Mutating a nanobody against ribosomal protein bL21

Our target was the bacterial large ribosomal subunit protein bL21, with this sequence: MYAVIKTGGKQYRVAEGQILRVEKIEGAAEGSNVEFAEVLLVGKEGETTVGTPVVAGAKVTAEVVKQGRGRKIEIIKFRRRKHSRKHQGHRQHFTEIKISSISA

The starting nanobody, numbered sequentially along its chain, was this: EVQVVESGGGLVQPGGSLRLSCAASGFTSGKILSRIGWYRQAPGNQHERVAIIDSGGSTDYPDSVKGRFTISRDNAKNTGYLQMNSLKSEDTAVYYCAAHYVGRYKITYWGQGTQVTVSS

Co-folded model of the target and the binder:
Amino acid sequence: MYAVIKTGGKQYRVAEGQILRVEKIEGAAEGSNVEFAEVLLVGKEGETTVGTPVVAGAKVTAEVVKQGRGRKIEIIKFRRRKHSRKHQGHRQHFTEIKISSISA
Amino acid sequence: EVQVVESGGGLVQPGGSLRLSCAASGFTSGKILSRIGWYRQAPGNQHERVAIIDSGGSTDYPDSVKGRFTISRDNAKNTGYLQMNSLKSEDTAVYYCAAHYVGRYKITYWGQGTQVTVSS
Repeated sequence: MYAVIKTGGKQYRVAEGQILRVEKIEGAAEGSNVEFAEVLLVGKEGETTVGTPVVAGAKVTAEVVKQGRGRKIEIIKFRRRKHSRKHQGHRQHFTEIKISSISA
Repeated sequence: EVQVVESGGGLVQPGGSLRLSCAASGFTSGKILSRIGWYRQAPGNQHERVAIIDSGGSTDYPDSVKGRFTISRDNAKNTGYLQMNSLKSEDTAVYYCAAHYVGRYKITYWGQGTQVTVSS
């Protein structure tokens, strides 16, 4: 069984036990569980249930493994010349999750 | 960072009582948990729900503990309590508190667990 969830404006294909990184989930501490109700699709035993726009009653539960930041992405305009605006490091925040269950 | 800490576990004789506490901290000011729940796990068993209380004080218990266990909460402190009376050897387990929060996401924060041992 697998599902497609939408979180943080992005879609992810997930299966039970899978570990993946998603857009940051505010307030989710390591070891906590997060429930995703925006389930767009559920695939089971060769059948696919497609949401309109979500599959009613479907839920995906995950454990938060890590709150982190990805590789620093520099917004390039450097260095420094007088006409350059201040350089800021930009990091993509993520939440790493382990899929605990898919319920449809 | 949100933290959930259980306390009050220990060793007790059959027929005795214990009171467990669950303190949830690290929330922004004024937030109230939607539910506080107690779960237990004995070695080799799955988690069993033993009590839930919502923010309005409504409770739910499985038959295995109904009439013996009482859950309560202090919303101002985001703290839950489990009064366990008439304890039996079958109640021996690690007891976990779950703090349920509903905002943009439904999030459940778990404590580390507190051991309850009912033995002569």

The structures and outcomes here were all computed rather than measured, and real binding may differ.

In round one we had R35K with R104K, and their predicted consequence for complex formation was a gain. Binder position 35 lay in CDR1 and position 104 in CDR3, and neither held a steady contact with the target as arginine or as lysine. Both mutations kept the positive charge on a smaller end group. The contacts did not explain the gain, and neither mutation could be credited alone. Both went into the parent, our name for the best design so far.

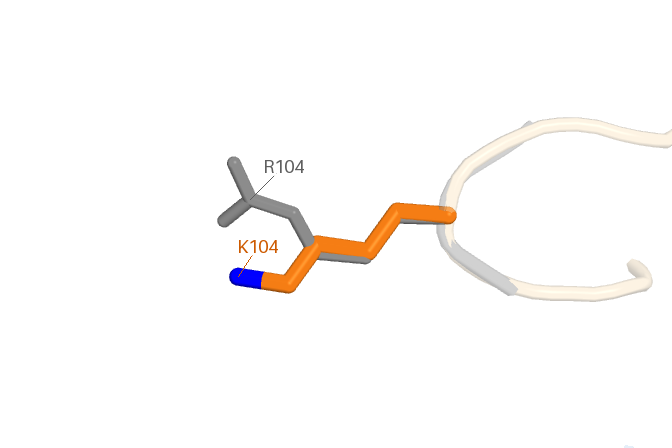
R104K, with no target residue near enough to draw; in the close-ups, old side chains are gray, new ones orange and target residues blue. Here and below, any dashes link polar atoms that lie close in one sampled model; a bond that most other predictions lack is treated as absent in the text.

Should T108S be made, said the prediction in round two, recognition of the target would deteriorate sharply. Thr108, in CDR3, had formed a backbone-to-backbone hydrogen bond with the target's Asn33, and with serine the binder could not be placed reliably. Serine has the same backbone and lacks only a methyl group. That methyl makes threonine beta-branched, however, which may have helped hold the chain extended against the target's strand. Thr108 stayed.

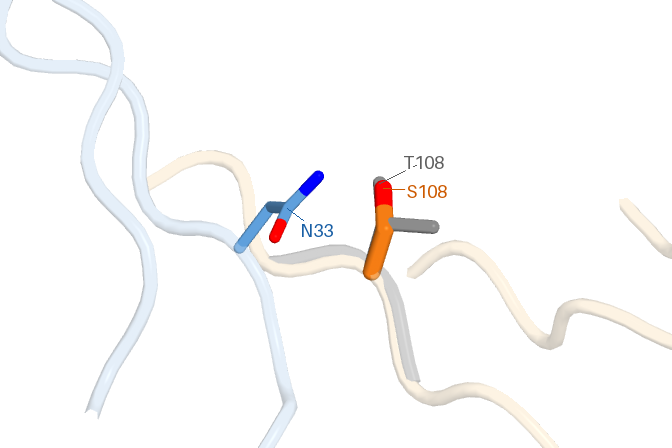
T108S beside the target's Asn33.

Round three gave us the variant with K31W and H100Y, and its predicted affinity was similar to the parent's. Lys31 in CDR1 had no lasting contact, and the much larger tryptophan only grazed the target's Glu26. Position 100 in CDR3 stayed off the target with either ring. The added aromatic surface apparently found little to rest against, and neither mutation was kept.

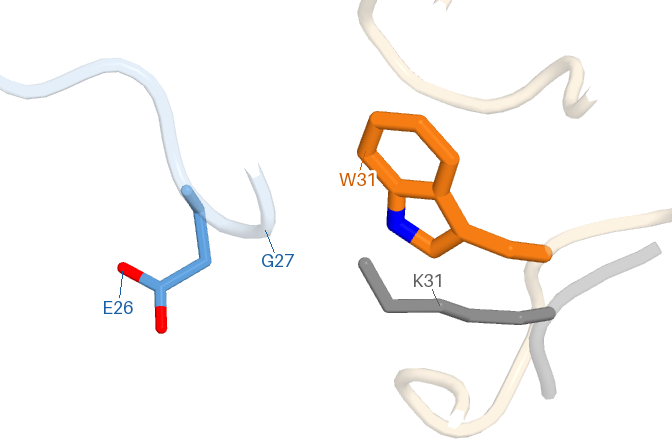
K31W with the target's Glu26 and Gly27.

Round four brought V102S, which made no appreciable difference to modelled complex formation. Although this residue belonged to CDR3, neither the nonpolar valine nor the polar serine engaged the target, which probably explained the tolerance. The parent remained as it was.

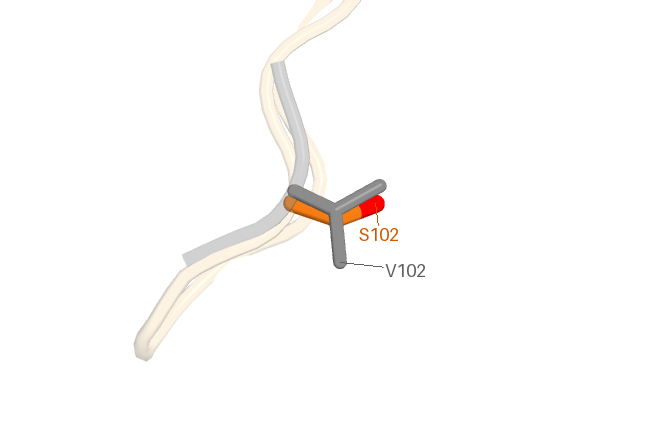
V102S, with no target residue within drawing distance.

With Y105W and K106F in round five, recognition was expected to deteriorate severely. In the parent's CDR3, Tyr105 had hydrogen-bonded to the target's Thr7 and rested against its Ile25, Val34 and Phe36. Next door, Lys106 had held the target's Glu35 through a backbone hydrogen bond, side-chain packing and a salt bridge. The variant had no dependable binding geometry. Phenylalanine cannot form that salt bridge, and tryptophan may have fitted the tyrosine's space poorly, but the two effects could not be separated. Both mutations were dropped.

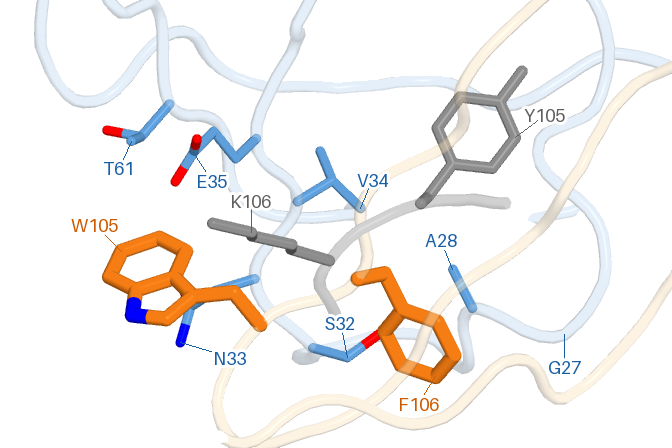
Y105W and K106F, with target residues including Asn33, Val34 and Glu35.

In round six, the variant carrying K31W and S34D had lower predicted affinity than the parent. Both sites were in CDR1. Trp31 again just brushed the target's Glu26, while binder position 34 made no stable contact before or after, so the contacts offered no clear cause. The new negative charge might have been unwelcome near an acidic stretch of target. Still, K31W had never been tried alone, so we could not pin the loss on aspartate. Neither was retained.

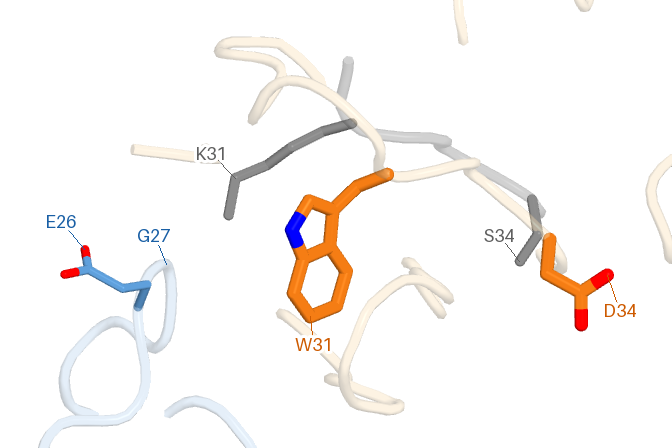
K31W and S34D with the target's Glu26 and Gly27.

Round seven was S58T, and the computed consequence for complex formation was essentially none. This CDR2 residue had no persistent contact in either form, so the extra methyl group presumably had nothing on the target to act on. We continued with the same parent.

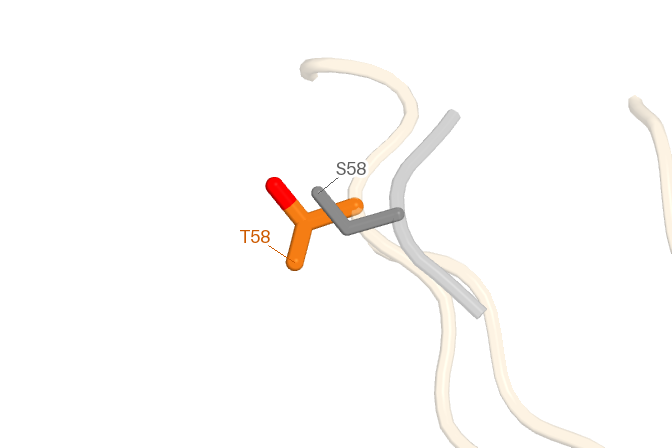
S58T, with no target residue close enough to appear.

If T28L were made, according to round eight's prediction, recognition would improve. Position 28 in CDR1 had no steady contact as threonine or as leucine, but contacts shifted elsewhere. The binder's neighboring Phe27 now lay against the target's Glu26 and Gly27, while the binder's Ile107 lost its packing with the target's Ala28. One plausible reading was that leucine altered how CDR1 sat and brought the phenylalanine ring onto the target's loop. T28L joined the parent.

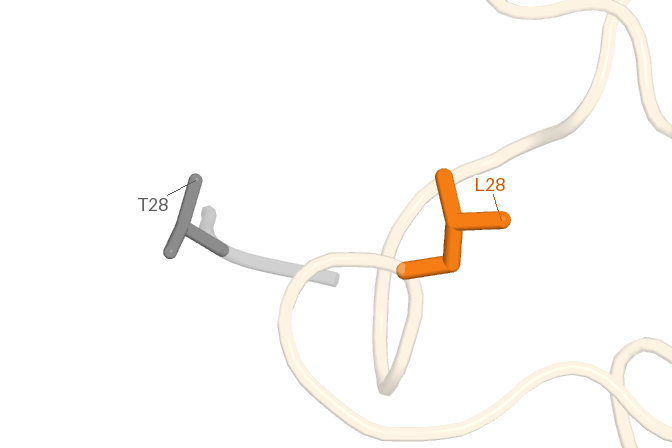
T28L, with the old binder laid onto the new pose and no target residue near enough to draw.

Round nine's variant was T108N, and its modelled affinity was far lower than the parent's. Asn108 still made the backbone hydrogen bond to the target's Asn33, so the contacts did not account for the drop. But think back to serine at this position. Serine and asparagine are both polar, one smaller than threonine and one about as bulky, and both lack its beta branch. That suggested threonine's shape mattered in this stretch of CDR3, and the parent kept it.

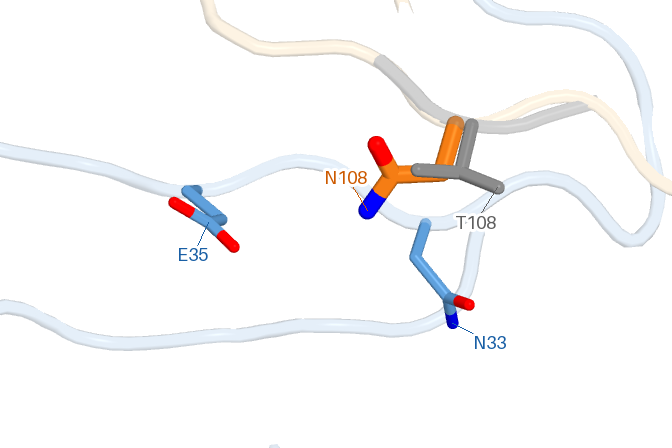
T108N with the target's Asn33 and Glu35.

Round ten combined K31Q, H100Y and Y101V, and the predicted consequence for complex formation was a gain. None of these sites, one in CDR1 and two in CDR3, held on to the target before or after. Elsewhere, the binder's Glu1 gained packing against the target's Ala29, and its Ile107 returned to the target's Ala28. In exchange, the binder's Phe27 left the target's Glu26 and Gly27, and its Tyr105 lost the hydrogen bond to the target's Thr7. The mutations seemed to have reseated the binder indirectly, though we could not tell which was responsible. All three were carried forward.

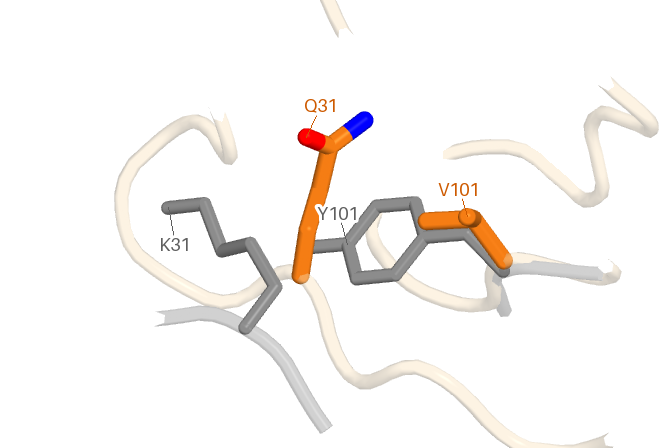
K31Q and Y101V, with the old binder overlaid on the new pose and no target residue in drawing range.

With Y105W and Y109V in round eleven, recognition was predicted to deteriorate greatly. Tyr105 had by then been packing only against the target's Ile25. Tryptophan kept that contact, reached the target's Glu26 and Val34, and hydrogen-bonded to its Thr7. Further along CDR3, Tyr109 had hydrogen-bonded to the backbone of the target's Gly27 and covered Gly27, Ala29 and Ser32, whereas valine scarcely reached Ser32. Such small residues leave a loop's backbone accessible to a flat ring with a hydroxyl. Losing that fit seemed the likelier cause, although neither mutation was isolated. The extra tryptophan contacts did not rescue the pair, and it was discarded.

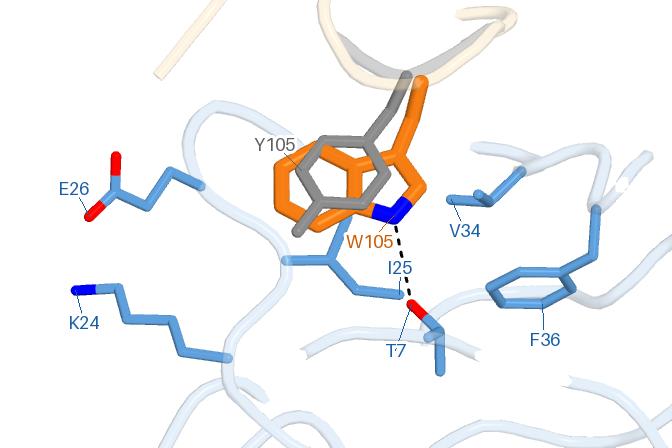
Y105W among the target's Thr7, Lys24, Ile25, Glu26, Val34 and Phe36.

For round twelve's variant, K106Y, computed affinity was much lower than the parent's. Tyrosine preserved both the backbone hydrogen bond and the packing with the target's Glu35, and the binder's Tyr105 even gained contact with the target's Val34. What disappeared was the salt bridge. Because this mutation came alone, it was our clearest indication that a positive charge was needed opposite Glu35, a reading that also fitted the earlier phenylalanine variant. Lys106 stayed.

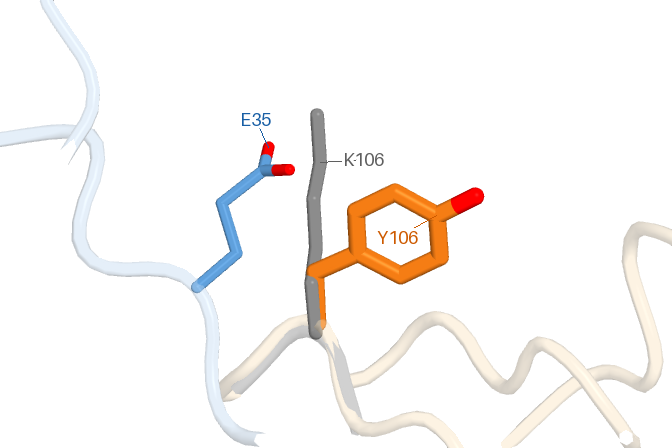
K106Y with the target's Glu35.

Round thirteen paired L28E with Y109R, and the expected consequence for complex formation was a heavy loss. The binder's Leu28 had been lightly touching the target's Glu26 and Gly27, while its Tyr109 had been bonded to and lying across the same loop. No convincing complex emerged for the variant. Glutamate may have been repelled by the target's Glu26, and flexible arginine may have been a poor substitute for a rigid ring. Either could have contributed, and the parent was unchanged.

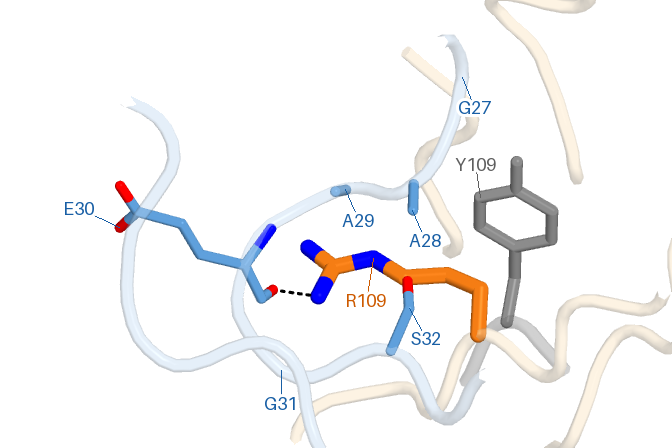
Y109R with the target's residues from Gly27 through Ser32.

Should K106R, I107S and Y109T be made together, round fourteen predicted, recognition would deteriorate drastically. These CDR3 positions had supplied, respectively, the salt bridge to the target's Glu35, the packing against its Ala28, and the ring over its Gly27, Ala29 and Ser32. Afterward the binder's placement was too uncertain to read contacts from. Arginine kept the positive charge, so suspicion fell more naturally on trading two substantial packing side chains for small polar ones. That did not establish that arginine was harmless, and all three were left behind.

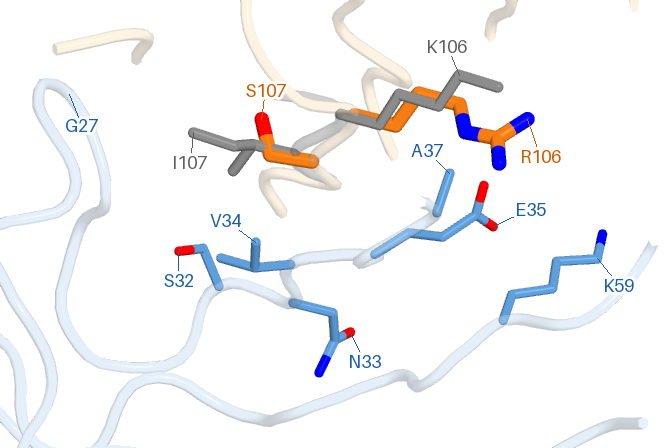
K106R and I107S, with the variant laid onto the parent's pose and target residues including Asn33, Val34 and Glu35.

Round fifteen's variant carried Y105F, I107E and Y109H, and its predicted affinity fell far below the parent's. It found no well-defined position on the target. Phenylalanine retained a ring that could in principle still meet the target's Ile25. Glutamate, however, put a charge where isoleucine had met the target's nonpolar Ala28, and histidine may have been too short to reproduce tyrosine's bond to the target's Gly27. We could not divide the loss among them, and none was adopted.

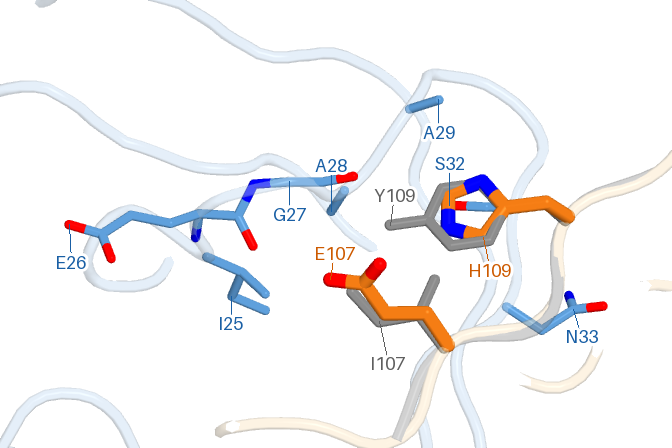
I107E and Y109H, with the variant overlaid on the parent's pose and target residues including Gly27, Ala28, Ala29 and Ser32.

Round sixteen brought Y105Q with I107N, and the modelled consequence for complex formation was a large loss. The binder's Tyr105 and Ile107 had rested against the target's Ile25 and Ala28, and with amides in their place no trustworthy bound arrangement was found. Polar side chains are costly to bury against nonpolar ones, which was a reasonable explanation for the pair, though not proof about either position. The parent stood.

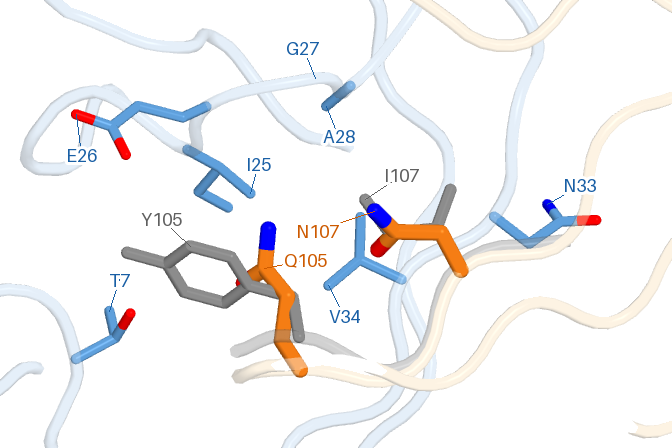
Y105Q and I107N, with the variant laid onto the parent's pose and target residues including Thr7, Ile25, Ala28 and Val34.

The best design overall was therefore the one from round ten. It carried T28L, K31Q, R35K, H100Y, Y101V and R104K, had a confidently modelled interface, and was predicted to bind far better than the start. Its sequence was this: EVQVVESGGGLVQPGGSLRLSCAASGFLSGQILSKIGWYRQAPGNQHERVAIIDSGGSTDYPDSVKGRFTISRDNAKNTGYLQMNSLKSEDTAVYYCAAYVVGKYKITYWGQGTQVTVSS

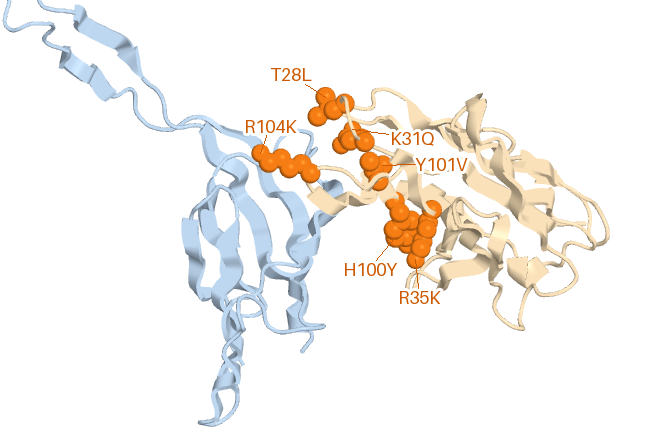
The whole final complex, with the target pale blue, the binder pale orange and the side chains that differ from the start as orange spheres.

So what did this target want? The predictions favored a binder whose residues 105 to 110 lay along the target's strand around Asn33 to Glu35 and over the loop from Ile25 to Ala29. The firmest evidence, from single mutations, supported positively charged Lys106 opposite the target's Glu35 and beta-branched Thr108 pairing its backbone with the target's Asn33. Combined mutations supported aromatic Tyr105 against the target's Ile25, nonpolar Ile107 against its Ala28, and Tyr109 with a ring over the loop and a hydrogen bond to its Gly27. From the framework, Trp110 hydrogen-bonded to the target's Asn33 and Glu1 met its Ala29, though neither was varied.

The predictions argued against removing the charge at binder position 106, the branch at 108 or the tyrosine at 109, and against polar replacements at 105 and 107. Every variant that altered this segment fared far worse, even when it added contacts. What the predictions favored was keeping those five residues intact and varying nearby CDR1 and CDR3 positions that made little or no contact themselves.